An aspartate, its negative charge carried on a helix, marks this site on the GIY-YIG domain of uncharacterized protein 019R from Invertebrate iridescent virus 6. The binder is a nanobody, numbered sequentially along its chain rather than by an antibody scheme. Every structure and every change in binding here comes from computation, not experiment.

The target's sequence is: KIGYIYAIENNLNDEVYIGSTLRTIEERFSEHKASARRRPTCTFHKFMSLHGIEHFKIIELKKIEVNSFFELQALEESYIRDYGSLNTI

The starting nanobody is: EVQLVESGGGLVQAGGSLRLSCAASGFTIYRYNTYWYRQAPGKEREWVAAIRFTGSIDYADSVKGRFTISRDNSKNTVYLQMNSLKPEDTAVYYCNVQRKLSGGLKTEYWGQGTQVTVSS

Predicted starting complex, target first:
Amino acid sequence: KIGYIYAIENNLNDEVYIGSTLRTIEERFSEHKASARRRPTCTFHKFMSLHGIEHFKIIELKKIEVNSFFELQALEESYIRDYGSLNTI
Amino acid sequence: EVQLVESGGGLVQAGGSLRLSCAASGFTIYRYNTYWYRQAPGKEREWVAAIRFTGSIDYADSVKGRFTISRDNSKNTVYLQMNSLKPEDTAVYYCNVQRKLSGGLKTEYWGQGTQVTVSS
């Protein structure tokens, strides 16, 4: 399986959201934007909604072949710890 | 010991070029967002350019098309290539690195600055 680790950053400040997906990062970004528009219940989606979705962009950090979903999650957790200022711990 | 050291400043005629370096030691520069700022005598420090840990690059409007920020991870160094220099680019140029961790903790370092003087 091919997984992706990505960052969503903005042009207003240095806050970053880290995530992962087994789909394209653009498909995942569309879901984040839709959630921020319609149901911003988590910290990141509230942040996107408050500051304006148009200020955000998604960037691939890592493309990796993984044997399981858990392998991708473990890698994501490491990136969250290092960079994910908008991720809840 | 953590250090940021700027170099590459100097005196240059208008229209000339300089390349500034921001060399990091004691930490890995590409895990940080790196910013160049400048401060002319009697003026407030102003932001010039950024390269983020993601690789995203942004420039202040006053330098777009003339300045290029880049990073060489093997040398742990960020560069600012300054072309088509103007007298108004005269300033002390500072390198700043920032990293915000989950939980809101922020690590920030500044260099001591390098003088750039552009004569007409």

That aspartate is the target's Asp82, and at the outset the binder's Arg31, Arg99 and Leu101 surround it. The binder's Phe53 rests on the target's Val16, Leu61 and Tyr83, its Thr54 and Ser56 hydrogen-bond to Glu9 on a target strand, and its Lys100 pairs with Glu15 in a target loop. Each variant is made from, and compared with, the best so far, called the working design. All swaps are in the binder.

What does R99S do in CDR3? It is strongly disfavored by the calculation. Arg99 forms a salt bridge with the target's Asp82 and a hydrogen bond to its backbone, whereas the serine variant cannot be placed reliably. Serine probably lacks both the reach and the charge for this job.

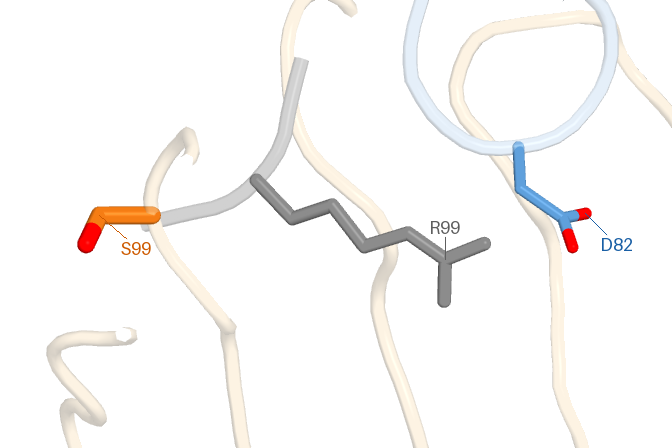
R99S is shown by the target's Asp82, with the old side chain gray, the new one orange and the target blue. The close-ups each come from a single predicted structure, whose polar contacts are dashed; some don't hold up in repeat predictions, and the text doesn't count them.

How does the pair R31K/K100S fare? It is predicted to bind better and becomes the working design. In CDR1, Lys31 keeps the arginine's salt bridge to Asp82 and adds packing against the target's Tyr83. In CDR3, Ser100 gives up the lysine's contacts with Glu15 and Ser85 but hydrogen-bonds to the target's Asp14. Neither swap can be credited alone.

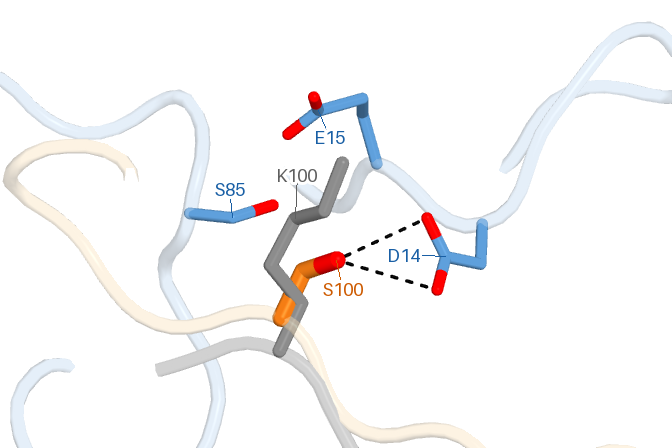
K100S is shown with the target's Asp14, Glu15 and Ser85.

What happens with S56I in CDR2? The variant underperforms in silico. Isoleucine lies against the target's Ile59, but has no hydroxyl to continue serine's hydrogen bond to Glu9. The binder's Arg52 gains a salt bridge to Glu9, apparently without making up the loss.

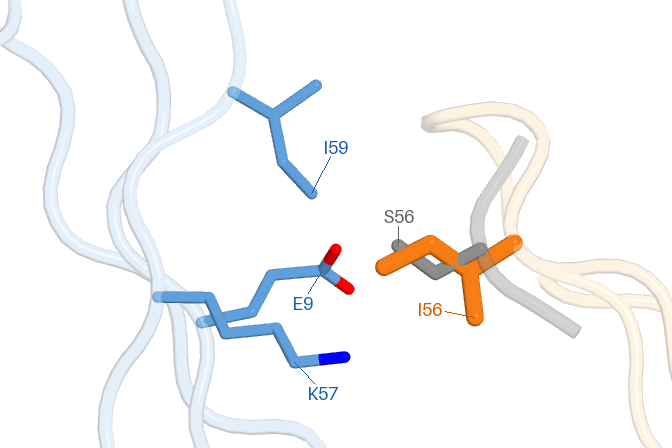
S56I is shown with the target's Glu9, Lys57 and Ile59.

And K106Y, in CDR3? This swap is predicted to destabilize the complex. In the working design, Lys106 forms a salt bridge with the target's Asp14, which the uncharged tyrosine only grazes. The binder's Thr54 also stops packing against Glu9. The missing charge is the likeliest explanation.

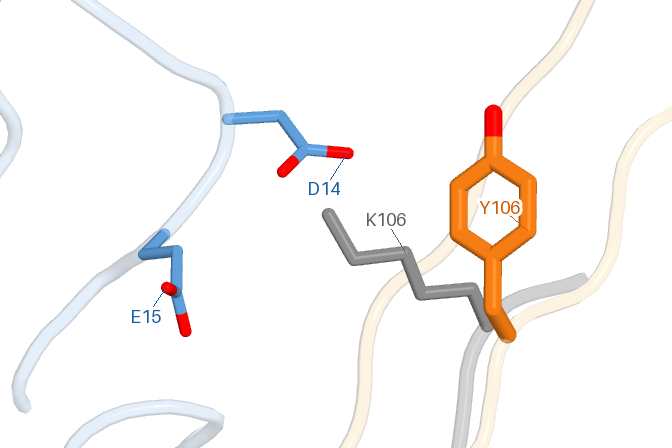
K106Y is shown with the target's Asp14 and Glu15.

What comes of S56R/S100E? The pair is predicted to bind far worse. The serines hydrogen-bond to the target's Glu9 and Asp14 respectively, and with both replaced no dependable arrangement emerges. Arginine may be too long for its place, or glutamate may be repelled by the acidic loop; this variant cannot tell us which.

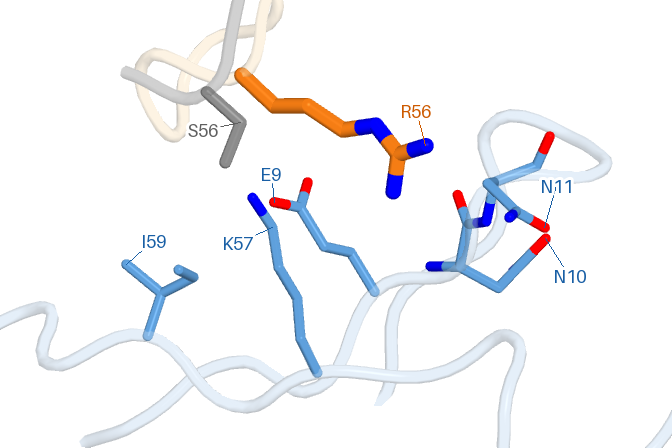
S56R is shown with the target's Glu9, Asn10, Asn11, Lys57 and Ile59.

Where does F53H/R99G lead? It underperforms badly in silico, leaving the binder's position uncertain. Histidine puts a more polar ring where Phe53 met the target's Val16, Leu61 and Tyr83, and glycine removes the side chain that held Asp82. Losing Arg99 was costly on its own, so the histidine's share is unknown.

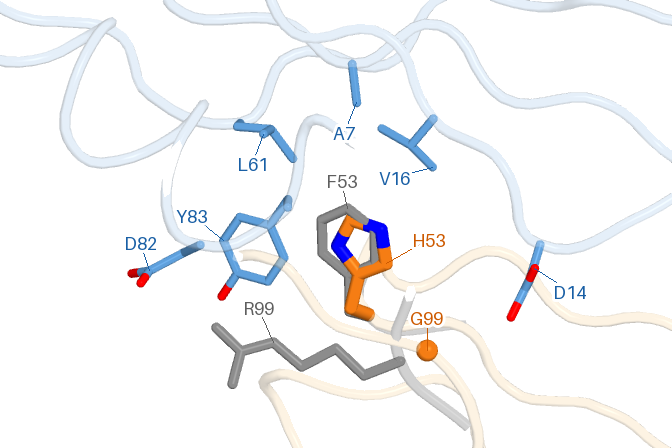
F53H/R99G is laid onto the earlier design's pose, with the target's Ala7, Asp14, Val16, Leu61, Asp82 and Tyr83.

How about N33S/R99M? The calculation heavily disfavors it and finds no trustworthy placement. Asn33, in CDR1, only brushes the target's Asp14, so suspicion falls on the loss of Arg99. Methionine has length but no charge, which suggests that reach alone cannot satisfy Asp82, though the accompanying swap leaves some doubt.

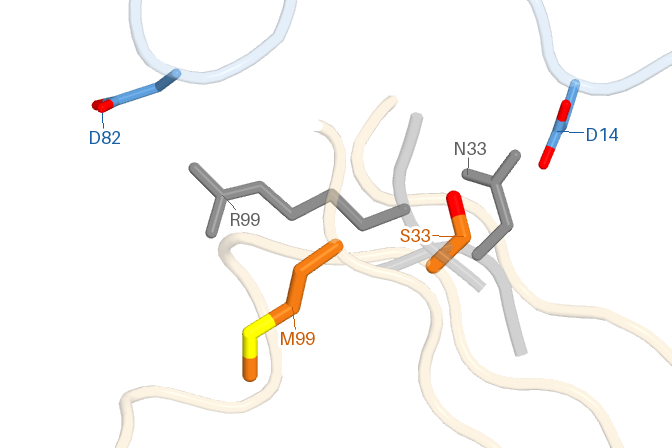
N33S/R99M is shown with the target's Asp14 and Asp82.

What does S56H bring? Binding is predicted to be worse. The ring leans on the target's Glu9 and Lys57, and the binder's Arg52 again pairs with Glu9, but serine's hydrogen bond disappears. As with isoleucine, added packing seems a poor substitute for the hydroxyl.

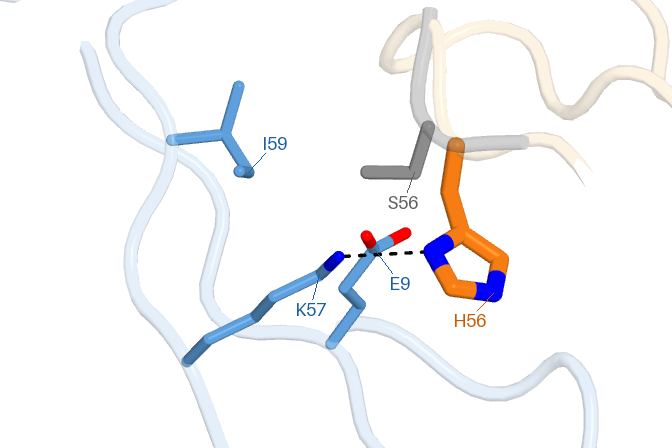
S56H is shown with the target's Glu9, Lys57 and Ile59.

What follows from S102P in CDR3? It is predicted to stabilize the complex, and the working design takes it on. Serine merely skims the target's Gly84, Ser85 and Asn87, while proline nestles against Ile80, Gly84 and Ile89. Its compact, nonpolar ring plausibly suits those isoleucines, and may also stiffen the loop.

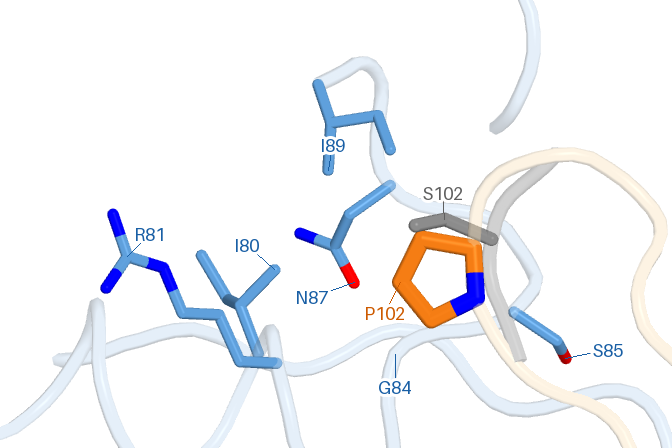
S102P is shown with the target's Ile80, Arg81, Gly84, Ser85, Asn87 and Ile89.

What is the effect of shortening a CDR3 side chain with Q98N? The swap is disfavored by the calculation. Both amides make only glancing contact with the target's Asp14, so local contacts do not explain it. The binder's Pro102 does lose its packing on Ile80, perhaps through a shift in the loop.

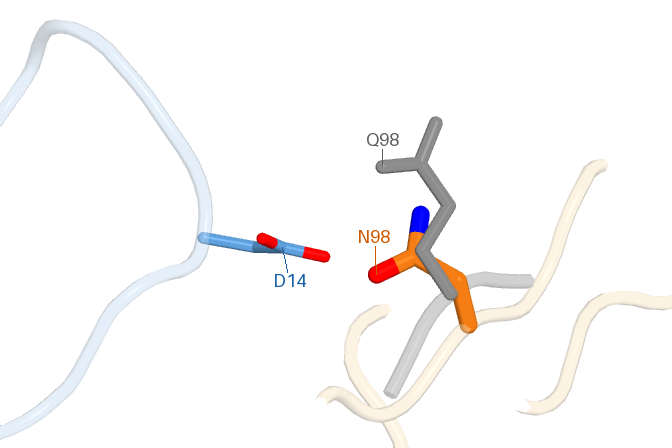
Q98N is shown with the target's Asp14.

What about P102W? The variant is predicted to bind much worse. Proline fits against the target's Ile80, Gly84 and Ile89, but tryptophan leaves no credible bound model. Being hydrophobic is evidently not enough: the large indole may not fit, or the loop may need proline's constraint.

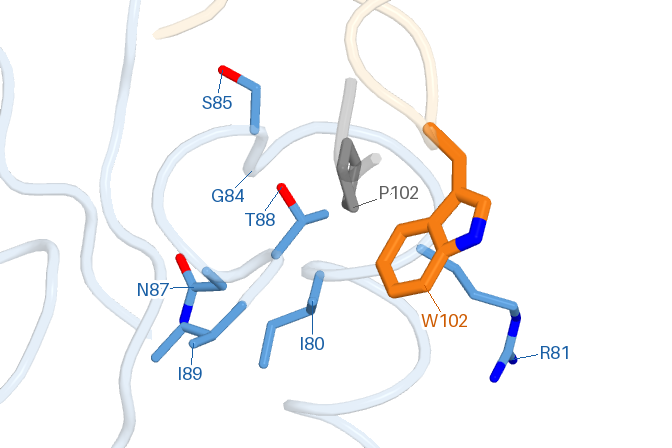
P102W is shown with the target's Ile80, Arg81, Gly84, Ser85, Asn87, Thr88 and Ile89.

How does S100D play out? It is predicted to destabilize the complex severely. Serine's hydrogen bond to Asp14 gives way to faint contacts with the target's Asp14, Glu15, Asp82, Tyr83 and Ser85. The binder's Tyr35 gains a hydrogen bond and its Arg52 a salt bridge, both to Asp14, while Pro102 slips off Ile80. Repulsion among carboxylates is the probable cause, and would also fit the earlier glutamate variant.

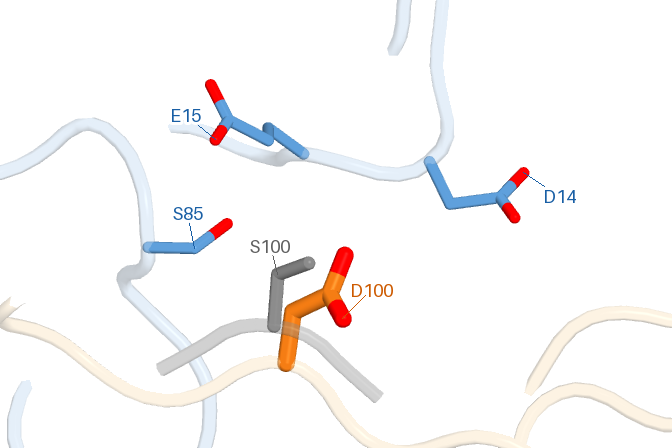
S100D is shown with the target's Asp14, Glu15 and Ser85.

And what of S56T? It outperforms the working design in silico and replaces it. Threonine preserves the hydrogen bond to the target's Glu9, adds one to Lys57, and packs against both. The binder's Arg52 pairs with Glu9, but it did so with isoleucine and histidine too, so the advantage more likely comes from keeping the hydroxyl while adding a methyl group.

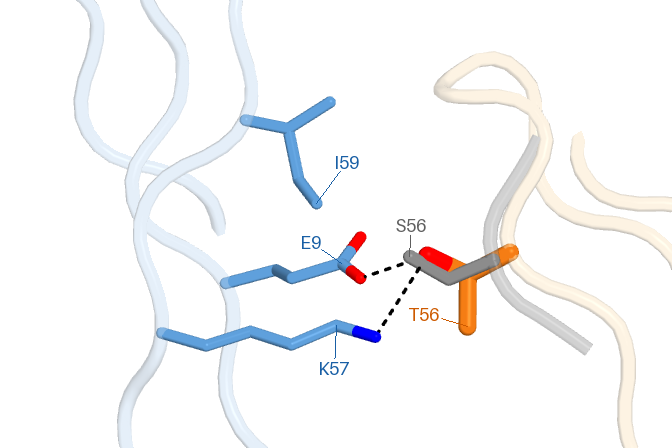
S56T is shown with the target's Glu9, Lys57 and Ile59.

What does T107V do in CDR3? Predicted binding is essentially unchanged, and the working design stays as it is. Neither threonine nor the similarly shaped valine has lasting contact with the target. The binder's Pro102 picks up packing against the target's Arg81, to no evident benefit.

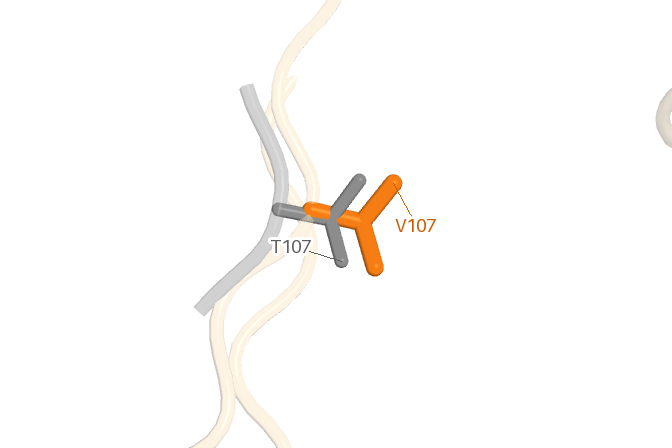
T107V is shown with no target residue near enough to draw.

How does Y35T compare, in CDR1? The calculation is indifferent to it, and it is not kept. Tyrosine only just reaches the target's Asp14, and threonine makes no persistent contact. So marginal a touch seems to contribute little.

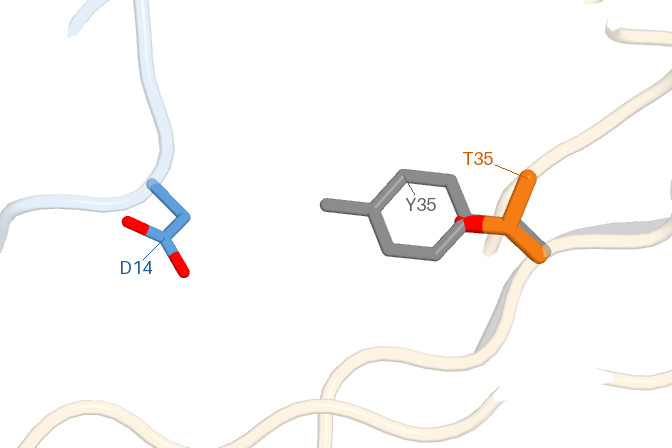
Y35T is shown with the target's Asp14.

What results from Y30F/K106V? The pair underperforms in silico. In CDR1, Tyr30's light touch on the target's Tyr83 vanishes, and Val106 cannot reproduce the lysine's salt bridge to Asp14. The swaps are not separated here, but K106Y also points toward the lost charge.

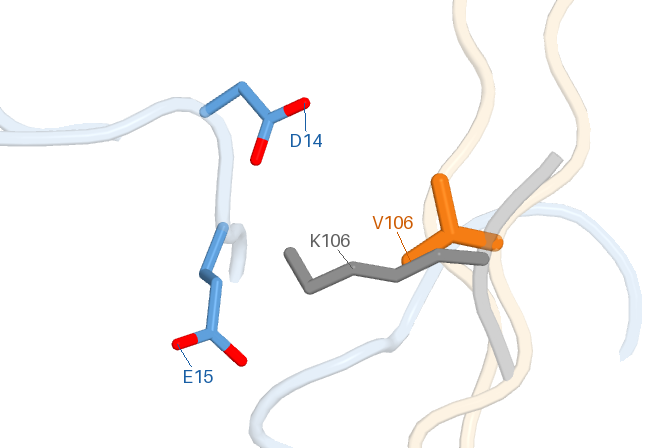
K106V is shown with the target's Asp14 and Glu15.

What does T54I change in CDR2? It is sharply disfavored by the calculation. Threonine hydrogen-bonds to the target's Glu9 while packing against Glu9 and Ile59, and with isoleucine the model settles on no convincing fit. Removing the hydroxyl probably leaves that carboxylate short of a partner, though extra bulk could contribute.

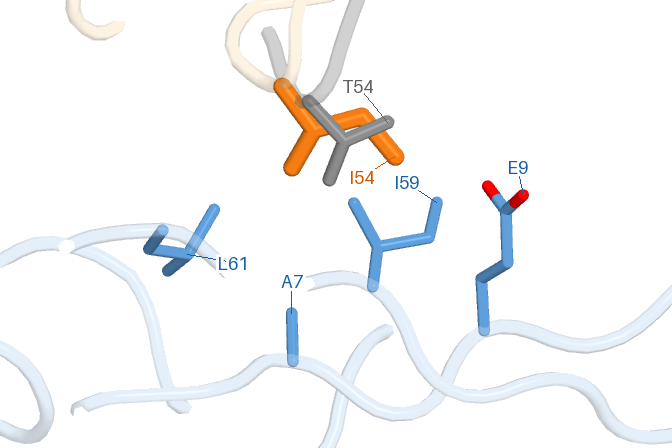
T54I is shown with the target's Ala7, Glu9, Ile59 and Leu61.

The best design overall therefore carries R31K/S56T/K100S/S102P. It is predicted to bind far better than the starting nanobody, and its interface is modelled with confidence.

Its sequence is: EVQLVESGGGLVQAGGSLRLSCAASGFTIYKYNTYWYRQAPGKEREWVAAIRFTGTIDYADSVKGRFTISRDNSKNTVYLQMNSLKPEDTAVYYCNVQRSLPGGLKTEYWGQGTQVTVSS

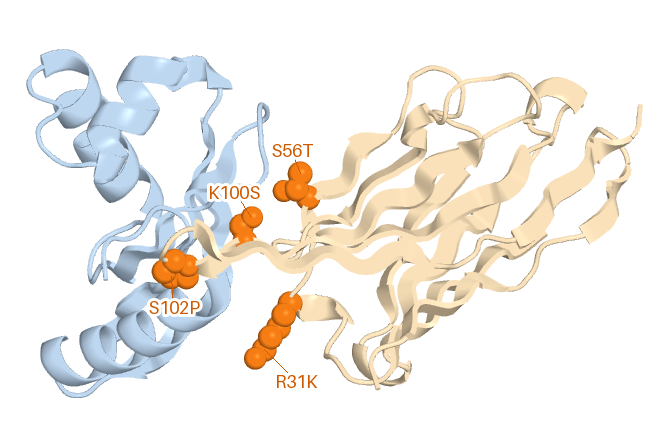
The whole final complex is shown with the target pale blue, the binder pale orange and the side chains that differ from the start as orange spheres.

So what does this target want from a binder? The predictions favor positive charge at its Asp82, above all from the binder's Arg99, with Lys31 alongside and Leu101 packing close by. At the target's Glu9 they favor small hydroxyl side chains, Thr54 and Thr56, joined by Arg52. The target's Asp14 is served by the binder's Ser100 and positively charged Lys106.

Nonpolar contact comes from the binder's compact Pro102 against Ile80, Gly84 and Ile89, and from Phe53 against Val16, Leu61 and Tyr83, although Phe53 is never swapped alone. Binder positions 35 and 107 tolerate the swaps tried. The predictions argue against removing the charge at 99 or 106, giving up the hydroxyl at 54 or 56, shortening Gln98, putting a bulky ring at 102, or placing an acid at 100, beside the target's own acids.